Designing an antibody Fv against the enamine deaminase RidA

The surface this antibody covers on RidA, an enamine deaminase from Alphaproteobacteria, combines a loop bearing tryptophan and proline, a helical stretch rich in positive charge, and a polar loop just beyond it. Every structure and outcome here reflects how a predictive model sees the interface, and none was measured in a laboratory.

Target sequence: MLKAVNAPGTEWPGLSQGVVMKGSGVFVSTGHVGTDASGEPIVSSLEDQVVAVFENLKATLAAADLDYSHVARMTCFVSNFEPETLAAIRKVRANYWNQECPPSSVMVQAALYDPRLVLEAEVIAVVP

Starting design: VH: EVQLVQSGAEVKKPGSSVKVSCKASGGTSSSYFISWVRQAPGQGLEWMGVIFIKSGSANYAQKFQGRVTITADESTSTAYMELSSLRSEDTAVYYCARDLVGVEVLVLGYWGQGTLVTVSS VL: NFMLTQPHSVSESPGKTVTISCTRSSGDLGYDPFQWYQQRPGSAPTTVIYEYSDRASGVPDRFSGSIDSSSNSASLTISGLKTEDEADYYCQSEEFGVVYVVFGGGTKLTVL

Here is the predicted structure of the unmutated complex.
């Protein structure tokens, strides 16, 4: 079970200031990038690459019998830290996040291991 | 499919209070904000404040601090805006607006029909 | 706190392109997103553009939004102008870190 916790007056659209996890355990993922099944970076568009990140994370969650409704925290490492890039990432991830109890979130600039990559993301989720 | 329906027009005397309701229906999220925005005749939009429905936590524009109270009833999906110590310059159409689902910025994505409040002596 | 400044009115002929500006007085608009609303006479506002350039559902692609960081401003551009585009247009932004909304003064678009 996830519970969003916000100090009064700090509520923000589409994210939680903190999330309490109550379950049997905690799932922690590795960083995921926007690659196809062969491991090749997707370069057709920013949006397509970002969708691939969240689809790859979705598959990893599913392997643990989890989905995005169990995600308490997402950390995003972004190579091109520009307002339009960050907005595009938020737009895509909104289709995956649980809007009833959205994750806590951080996005920071980082150099990624392949210059074609824009986003690397990792999650922490509750195991029921 | 989100819809906001507001209470009807009101005529008030100076020094009294008005309470306008805004009922939200439709949509799939219960975690949303309701803003109140007013528009005096021939004037622009003026944001008054906001409430997060789930917590009842509200933020107010500085101009209205101390005169406006925004409350919510989560069980009926209804927000309320009460403005006290009414003056003739408070004559305006009062709108409620709900945030757009799935974004991480406050976007007034759905608007009520507006409630005319007339303050006259 | 900051202000958003819009021209009071703009006009242009059908089929042409018009641009409405919105200038922020302080802070860096690159990190505080902009929204645009359309309001026809006697009606509630409707969302046109959010987060600088994303169109709201049902808004034609002849409406577009952009930013210019060097002038700390956002723009709404309407190409292929139609008479039904005649309305008041408001920009909106918010303060960083808190839910606090600021509207521009509004721009009356006349299609002649």
């Amino acid at each position: 079970m996830l519970k969003a916790v916000n100090a009064p007056g700090t509520e923000w659209p589409g994210l939680s200031q903190g999330v309490v996890m109550k379950g049997s355990g905690v799932f922690v993922s590795t960083g995921h990038v926007g690659t196809d099944a062969s491991g090749e970076p997707i370069v057709s568009s920013l949006e397509d690459q970002v969708v691939a990140v969240f689809e790859n994370l979705k598959a990893t969650l599913a392997a643990a019998d989890l989905d995005y409704s169990h995600v308490a925290r997402m950390t995003c490492f972004v190579s091109n830290f520009e307002p339009e890039t960050l907005a595009a990432i938020r737009k895509v991830r909104a289709n995956y996040w649980n809007q009833e109890c959205p994750p806590s979130s951080v996005m920071v600039q980082a150099a990624l291991y392949d210059p074609r990559l824009v986003l690397e993301a990792e999650v922490i989720a509750v195991v029921p | 499919e989100v819809q906001l329906v507001q209470s009807g027009a009101e005529v008030k005397k100076p020094g009294s209070s008005v309470k306008v309701s805004c009922k939200a229906s439709g949509g799939t999220s219960s975690s949303y904000f309701i803003s109140w925005v007013r528009q005096a005749p021939g004037q622009g939009l003026e944001w008054m404040g906001v409430i997060f429905i789930k917590s009842g936590s509200a933020n107010y524009a500085q101009k209205f601090q101390g005169r406006v109270t925004i409350t919510a009833d989560e069980s009926t999906s209804t927000a309320y805006m009460e403005l006290s110590s009414l003056r003739s310059e408070d004559t305006a159409v009062y709108y409620c607006a709900r945030d757009l689902v799935g974004v991480e910025v406050l976007v007034l994505g759905y608007w009520g029909q507006g409630t005319l409040v007339t303050v006259s002596s | 706190n900051f202000m958003l400044t819009q021209p009071h009115s703009v006009s242009e002929s059908p089929g042409k392109t018009v641009t409405i500006s919105c200038t922020r007085s302080s802070g860096d608009l690159g990190y505080d997103p902009f929204q645009w609303y359309q309001q026809r006479p006697g009606s509630a506002p409707t969302t046109v553009i959010y987060e600088y350039s994303d169109r709201a559902s049902g808004v034609p692609d002849r409406f577009s939004g952009s930013i210019d960081s060097s002038s700390n401003s956002a723009s709404l551009t309407i190409s292929g102008l139609k008479t039904e585009d005649e309305a008041d247009y408001y920009c909106q932004s918010e303060e960083f870190g808190v839910v606090y909304v600021v509207f521009g003064g509004g721009t009356k678009l006349t299609v002649l």

Numbering is sequential along each chain. Antibody residues are marked heavy-chain or light-chain, and unmarked residues belong to the target. Each variant is made from the incumbent, the best design so far, which is initially the starting design.

Problem 1. Heavy-chain Ser31 hydrogen-bonds to the Glu100 backbone, light-chain Gly30 grazes Pro83, and light-chain Asp54 forms a salt bridge with Lys91. What follows from heavy-chain p.Ser31Asn with light-chain p.Gly30Ala and p.Asp54Glu? Solution. The variant is predicted to be neutral, so the incumbent stays. Asparagine reaches the backbones of both Gln99 and Glu100, and glutamate keeps the salt bridge while packing against Lys91. Heavy-chain Ser30 loses its hydrogen bonds to Glu100, which may cancel these gains.

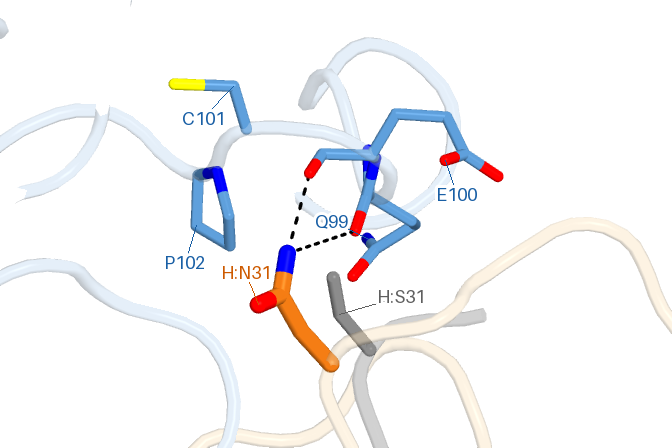
Heavy-chain p.Ser31Asn near Gln99 and Glu100, with the old side chain gray, the new one orange and target residues blue. The close-ups each come from a single predicted structure, whose polar contacts are dashed; the description keeps to bonds found in a majority of the models.

Problem 2. Heavy-chain Phe52 rests against Glu11, heavy-chain Ser55 hydrogen-bonds to it, and light-chain Gly30 skims Pro83. How do heavy-chain p.Phe52Arg and p.Ser55Phe fare with light-chain p.Gly30Phe? Solution. They are predicted to be strongly deleterious and are dropped. No reliable pose emerges, though losing both an aromatic ring and a hydroxyl beside Glu11 is a plausible cost.

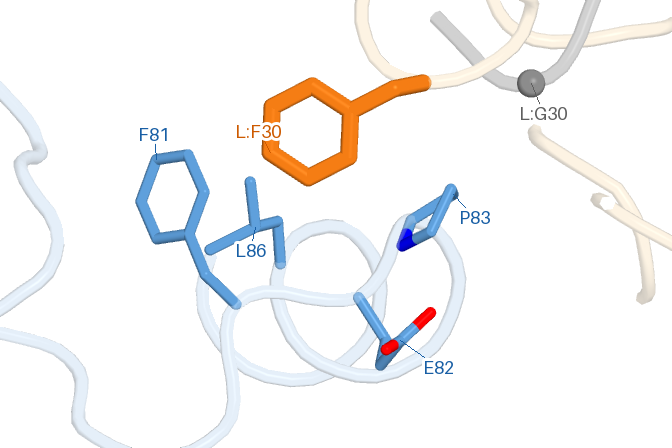
Light-chain p.Gly30Phe beside Phe81, Glu82 and Pro83.

Problem 3. Heavy-chain Val105 lightly touches Pro13, and light-chain Val99 packs against Trp12. What do heavy-chain p.Val105Gly and light-chain p.Val99Thr do? Solution. Predicted binding is about the same, and neither is kept. Glycine makes a backbone-to-backbone hydrogen bond with Pro13, threonine still meets Trp12, and light-chain Tyr31 engages Phe81. Losses elsewhere, including the backbone bond from heavy-chain Glu104 to Trp12, may offset this.

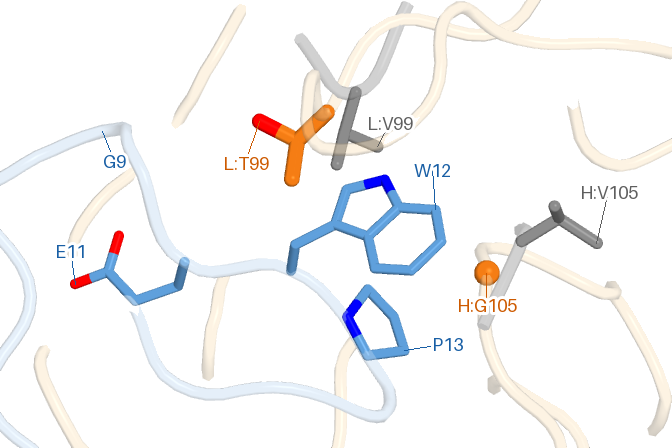
Light-chain p.Val99Thr and heavy-chain p.Val105Gly around Trp12 and Pro13.

Problem 4. Heavy-chain Phe33 covers Glu11, Trp12 and Pro13, and light-chain Asp54 pairs with Lys91. Heavy-chain Glu104 forms a salt bridge with Arg93, bonds through its backbone to Trp12, and lies against Gly14, Arg90 and Trp97. What happens with heavy-chain p.Phe33Tyr and p.Glu104Val plus light-chain p.Asp54Gln? Solution. The variant is predicted to bind far worse and is discarded. Its placement is uncertain, but removing two negative charges that face a basic helix is a likely cause.

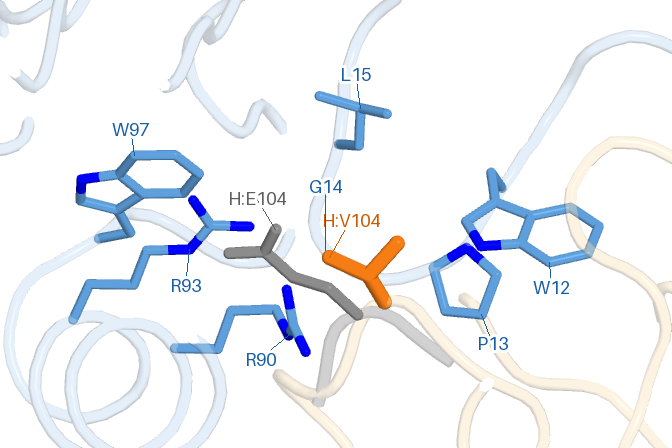
Heavy-chain p.Glu104Val among Trp12, Arg90, Arg93 and Trp97.

Problem 5. Heavy-chain Phe33 spans Glu11 to Pro13, while heavy-chain Phe52 meets Glu11. What is the effect of heavy-chain p.Phe33Asn and p.Phe52Tyr? Solution. The pair is predicted to be strongly deleterious, leaving the incumbent in place. There is no dependable structure to inspect. Removing one ring while adding a hydroxyl to the other may spoil packing on this loop, but neither replacement can be blamed alone.

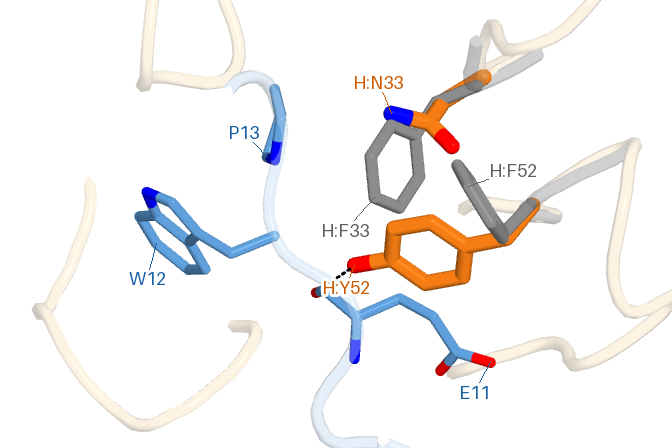
Heavy-chain p.Phe33Asn and p.Phe52Tyr beside Glu11, Trp12 and Pro13.

Problem 6. Heavy-chain Asn59 just reaches Gly9, and light-chain Glu51 contacts Ala87 and forms a salt bridge with Arg90. How do heavy-chain p.Asn59Gln and light-chain p.Glu51Arg compare? Solution. They are predicted to be deleterious and are not retained. The pose is unresolved, although the charge reversal would be expected to turn attraction to Arg90 into repulsion.

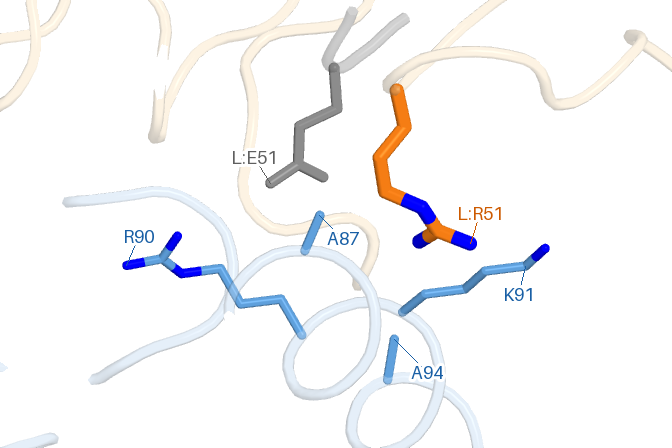
Light-chain p.Glu51Arg near Ala87, Arg90 and Lys91.

Problem 7. Three glycines make marginal contacts: heavy-chain Gly102 with Ala94 and Gln99, light-chain Gly30 with Pro83, and light-chain Gly97 with Trp12. What comes of heavy-chain p.Gly102Tyr with light-chain p.Gly30Leu and p.Gly97Asp? Solution. Far worse binding is predicted, and the incumbent stands. With no trustworthy pose, contacts offer no explanation. One of these sites may need glycine's small size or backbone freedom.

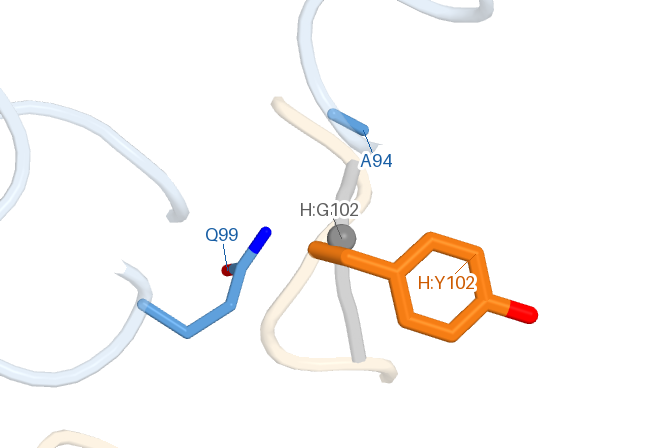
Heavy-chain p.Gly102Tyr beside Ala94 and Gln99.

Problem 8. Heavy-chain Ser31 bonds to the Glu100 backbone, heavy-chain Val105 grazes Pro13, and light-chain Asp54 pairs with Lys91. What about heavy-chain p.Ser31Asn and p.Val105Thr with light-chain p.Asp54Glu? Solution. This variant is predicted to bind better and becomes the incumbent. Asparagine bonds to the Gln99 and Glu100 backbones and packs against Glu100, the Lys91 salt bridge persists, and heavy-chain Ser30 now keeps its bonds. Variant 1 shares two of these replacements, so the difference lies in adding threonine or retaining light-chain Gly30. Threonine itself hardly meets Pro13, so its contacts do not explain the gain.

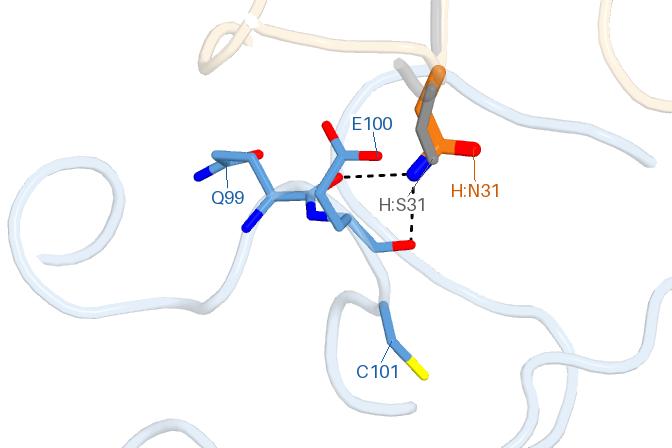
Heavy-chain p.Ser31Asn alongside Gln99, Glu100 and Cys101.

Problem 9. In the incumbent, heavy-chain Ser57 hydrogen-bonds to Glu11 and light-chain Glu94 lies against Trp12. What results from heavy-chain p.Ser57Arg and light-chain p.Glu94Lys? Solution. The combination is predicted to be strongly deleterious and is rejected. It cannot be placed with confidence. Although arginine could in principle pair with Glu11, two long cationic side chains may crowd this loop or suit the basic surface poorly.

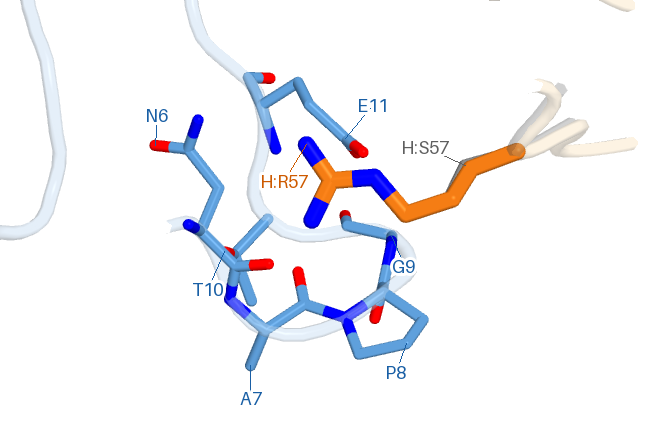
Heavy-chain p.Ser57Arg, overlaid on the earlier design's pose, near Gly9, Thr10 and Glu11.

Problem 10. Heavy-chain Val103 brushes Pro13 and Gly14, and heavy-chain Thr105 brushes Pro13. How does the design respond to heavy-chain p.Val103Met and p.Thr105Phe? Solution. It is predicted to bind worse, so both are dropped. Methionine gains a backbone hydrogen bond with Gly14, but phenylalanine only skims Pro13 and Arg90. Contacts shift elsewhere, with heavy-chain Glu104 trading Gly14 for Leu15 and light-chain Glu94 leaving Trp12, suggesting that the added bulk disturbs the fit.

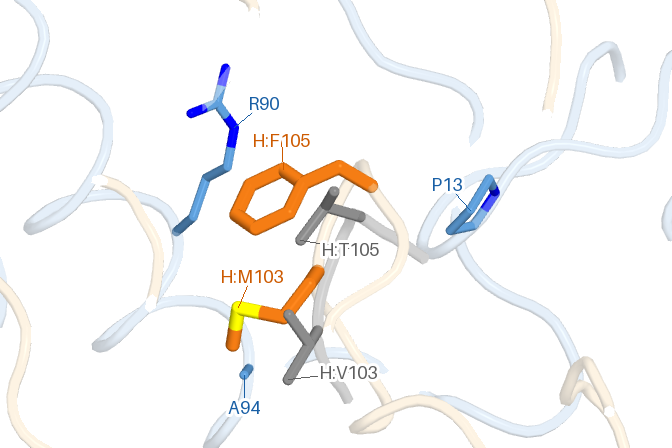
Heavy-chain p.Val103Met and p.Thr105Phe with Pro13, Arg90 and Ala94.

Problem 11. Heavy-chain Phe33 covers Glu11 through Pro13, and light-chain Val99 contacts Trp12. What follows from heavy-chain p.Phe33Asn with light-chain p.Val99Pro? Solution. The pair is predicted to be beneficial and is carried forward. Proline maintains the Trp12 contact, while asparagine scarcely reaches Pro13. Heavy-chain Phe52 now also packs against Trp12 and Pro13, and hydrogen bonds around Glu11 and Glu100 change. That ring may take over the missing one's role, which could explain why the same asparagine fares differently in variant 5, where both rings are altered.

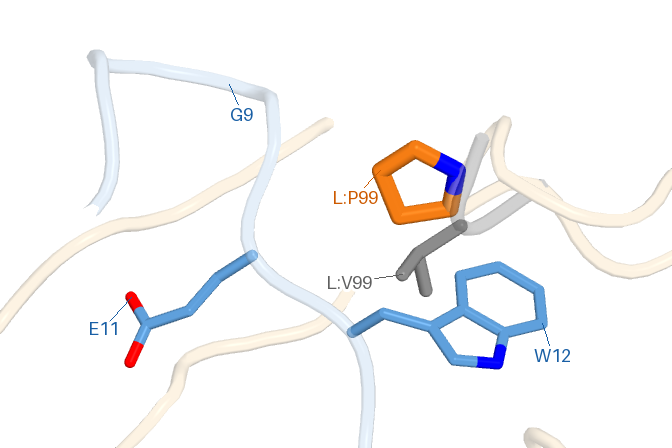
Light-chain p.Val99Pro near Gly9, Glu11 and Trp12.

Problem 12. Heavy-chain Val101 contacts Gln99, heavy-chain Leu106 rests on Trp12 and Pro13, and light-chain Glu54 both packs and pairs with Lys91. What do heavy-chain p.Val101Gln and p.Leu106Phe with light-chain p.Glu54Asp yield? Solution. Worse binding is predicted, and the incumbent remains. All three keep their partners, although the shorter aspartate retains only the salt bridge. That lost packing may contribute, but the contacts explain little.

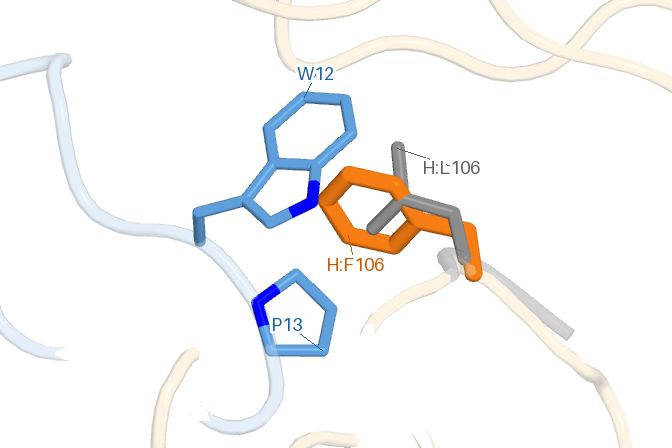
Heavy-chain p.Leu106Phe beside Trp12 and Pro13.

Problem 13. Heavy-chain Phe52 spans Glu11 to Pro13, and light-chain Gly30 grazes Pro83. Light-chain Tyr31 hydrogen-bonds to the Phe81 backbone and packs against Phe81 and Leu86. How does heavy-chain p.Phe52Asn fare with light-chain p.Gly30Phe and p.Tyr31Phe? Solution. The set is predicted to be deleterious and is left behind. Light-chain Phe30 gains packing from Phe81 to Pro83, but light-chain Phe31, lacking the hydroxyl, makes no stable contact, and the new asparagine meets only Glu11. The lost aromatic contacts probably outweigh the added ones.

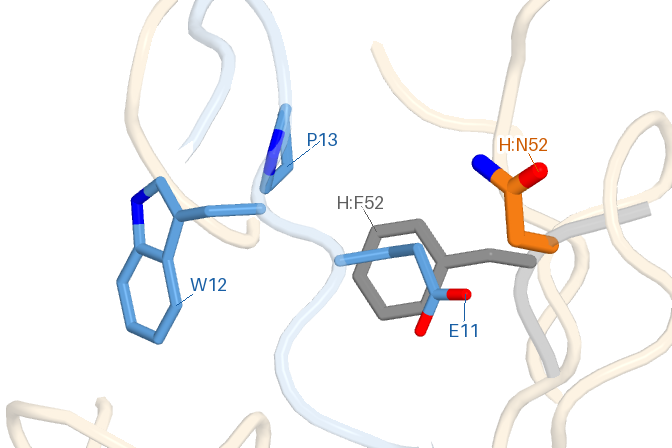
Heavy-chain p.Phe52Asn facing Glu11, Trp12 and Pro13.

Problem 14. Heavy-chain Asn31 and heavy-chain Lys54 bond to the backbones of Gln99 and Glu100, respectively. Heavy-chain Glu104 contacts Trp12 and Gly14 and forms salt bridges with Arg90 and Arg93. What is the effect of heavy-chain p.Asn31Met, p.Lys54Tyr and p.Glu104Leu? Solution. The variant is predicted to bind far worse and is set aside. No convincing pose is found. As in variant 4, a hydrophobic residue cannot supply the charge that the arginines appear to need, though neither variant isolates this change.

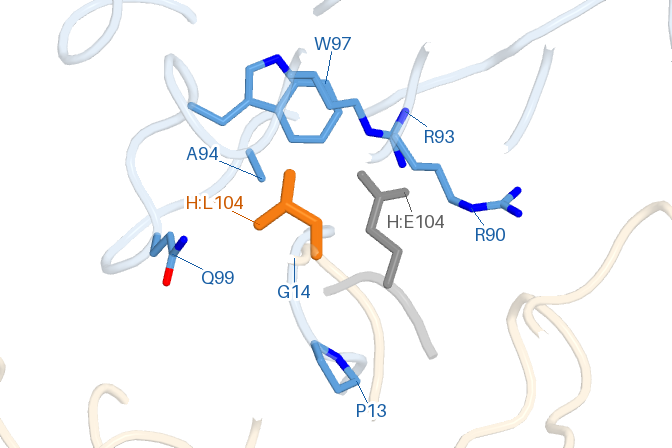
Heavy-chain p.Glu104Leu amid Gly14, Arg90 and Arg93.

Problem 15. Light-chain Gly30 skims Pro83, light-chain Glu94 packs against Trp12, and light-chain Val101 has no lasting target contact. What happens with light-chain p.Gly30Ala, p.Glu94Thr and p.Val101Ile? Solution. They are predicted to be beneficial, giving a new incumbent. Alanine packs against Pro83, threonine keeps the Trp12 contact, and isoleucine still has no steady partner. An added methyl against proline and an uncharged neighbor for tryptophan may both help, but neither is isolated, and the same alanine appears in neutral variant 1.

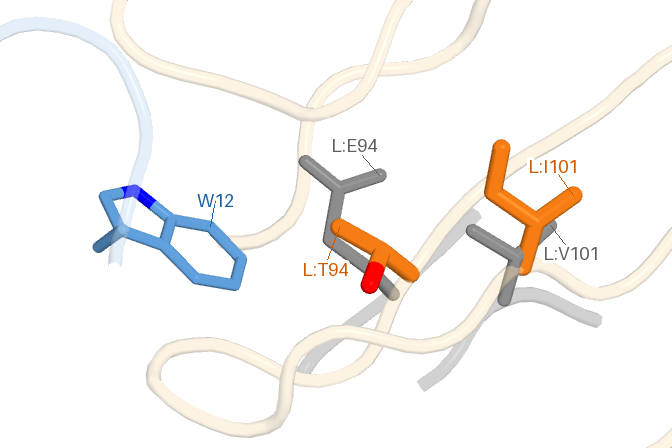
Light-chain p.Glu94Thr and p.Val101Ile shown with Trp12.

Variant 15 is the best overall and is predicted to bind far better than the start, with moderate confidence in its modelled interface. It carries heavy-chain p.Ser31Asn, p.Phe33Asn and p.Val105Thr, and light-chain p.Gly30Ala, p.Asp54Glu, p.Glu94Thr, p.Val99Pro and p.Val101Ile.

Final design: VH: EVQLVQSGAEVKKPGSSVKVSCKASGGTSSNYNISWVRQAPGQGLEWMGVIFIKSGSANYAQKFQGRVTITADESTSTAYMELSSLRSEDTAVYYCARDLVGVETLVLGYWGQGTLVTVSS VL: NFMLTQPHSVSESPGKTVTISCTRSSGDLAYDPFQWYQQRPGSAPTTVIYEYSERASGVPDRFSGSIDSSSNSASLTISGLKTEDEADYYCQSTEFGVPYIVFGGGTKLTVL

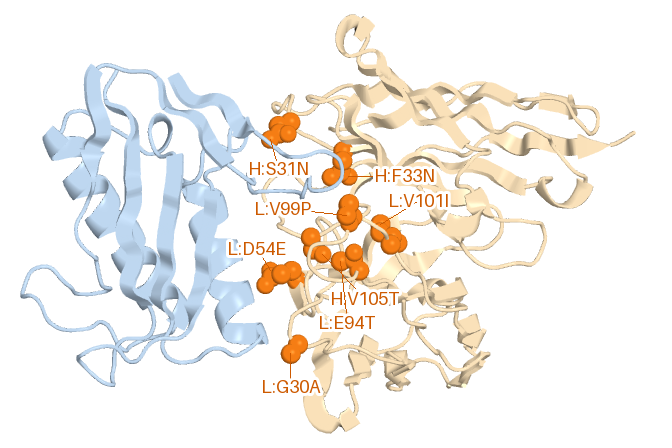
The whole final complex, with the target pale blue, the binder pale orange and side chains that differ from the start as orange spheres.

Against this target, the predictions favor acidic side chains facing the basic helix: heavy-chain Glu104 at Arg93, light-chain Glu51 at Arg90 and light-chain Glu54 at Lys91. Around Trp12 and Pro13 they favor nonpolar packing from heavy-chain Phe52 and heavy-chain Leu106, with uncharged light-chain Thr94 alongside. Hydrogen-bonding side chains suit heavy-chain positions 29 to 31 and 54, opposite Gln99 and Glu100, and heavy-chain position 55, opposite Glu11. A small light-chain Ala30 and an aromatic light-chain Tyr31 cover Pro83 and Phe81.

The predictions disfavor neutralizing or reversing the helix-facing acids, replacing heavy-chain Phe52, adding positive charges beside Glu11 and Trp12, and putting bulky rings into heavy-chain positions 102, 105 and 106. Because the replacements come in groups, each of these preferences is an inference from combined changes.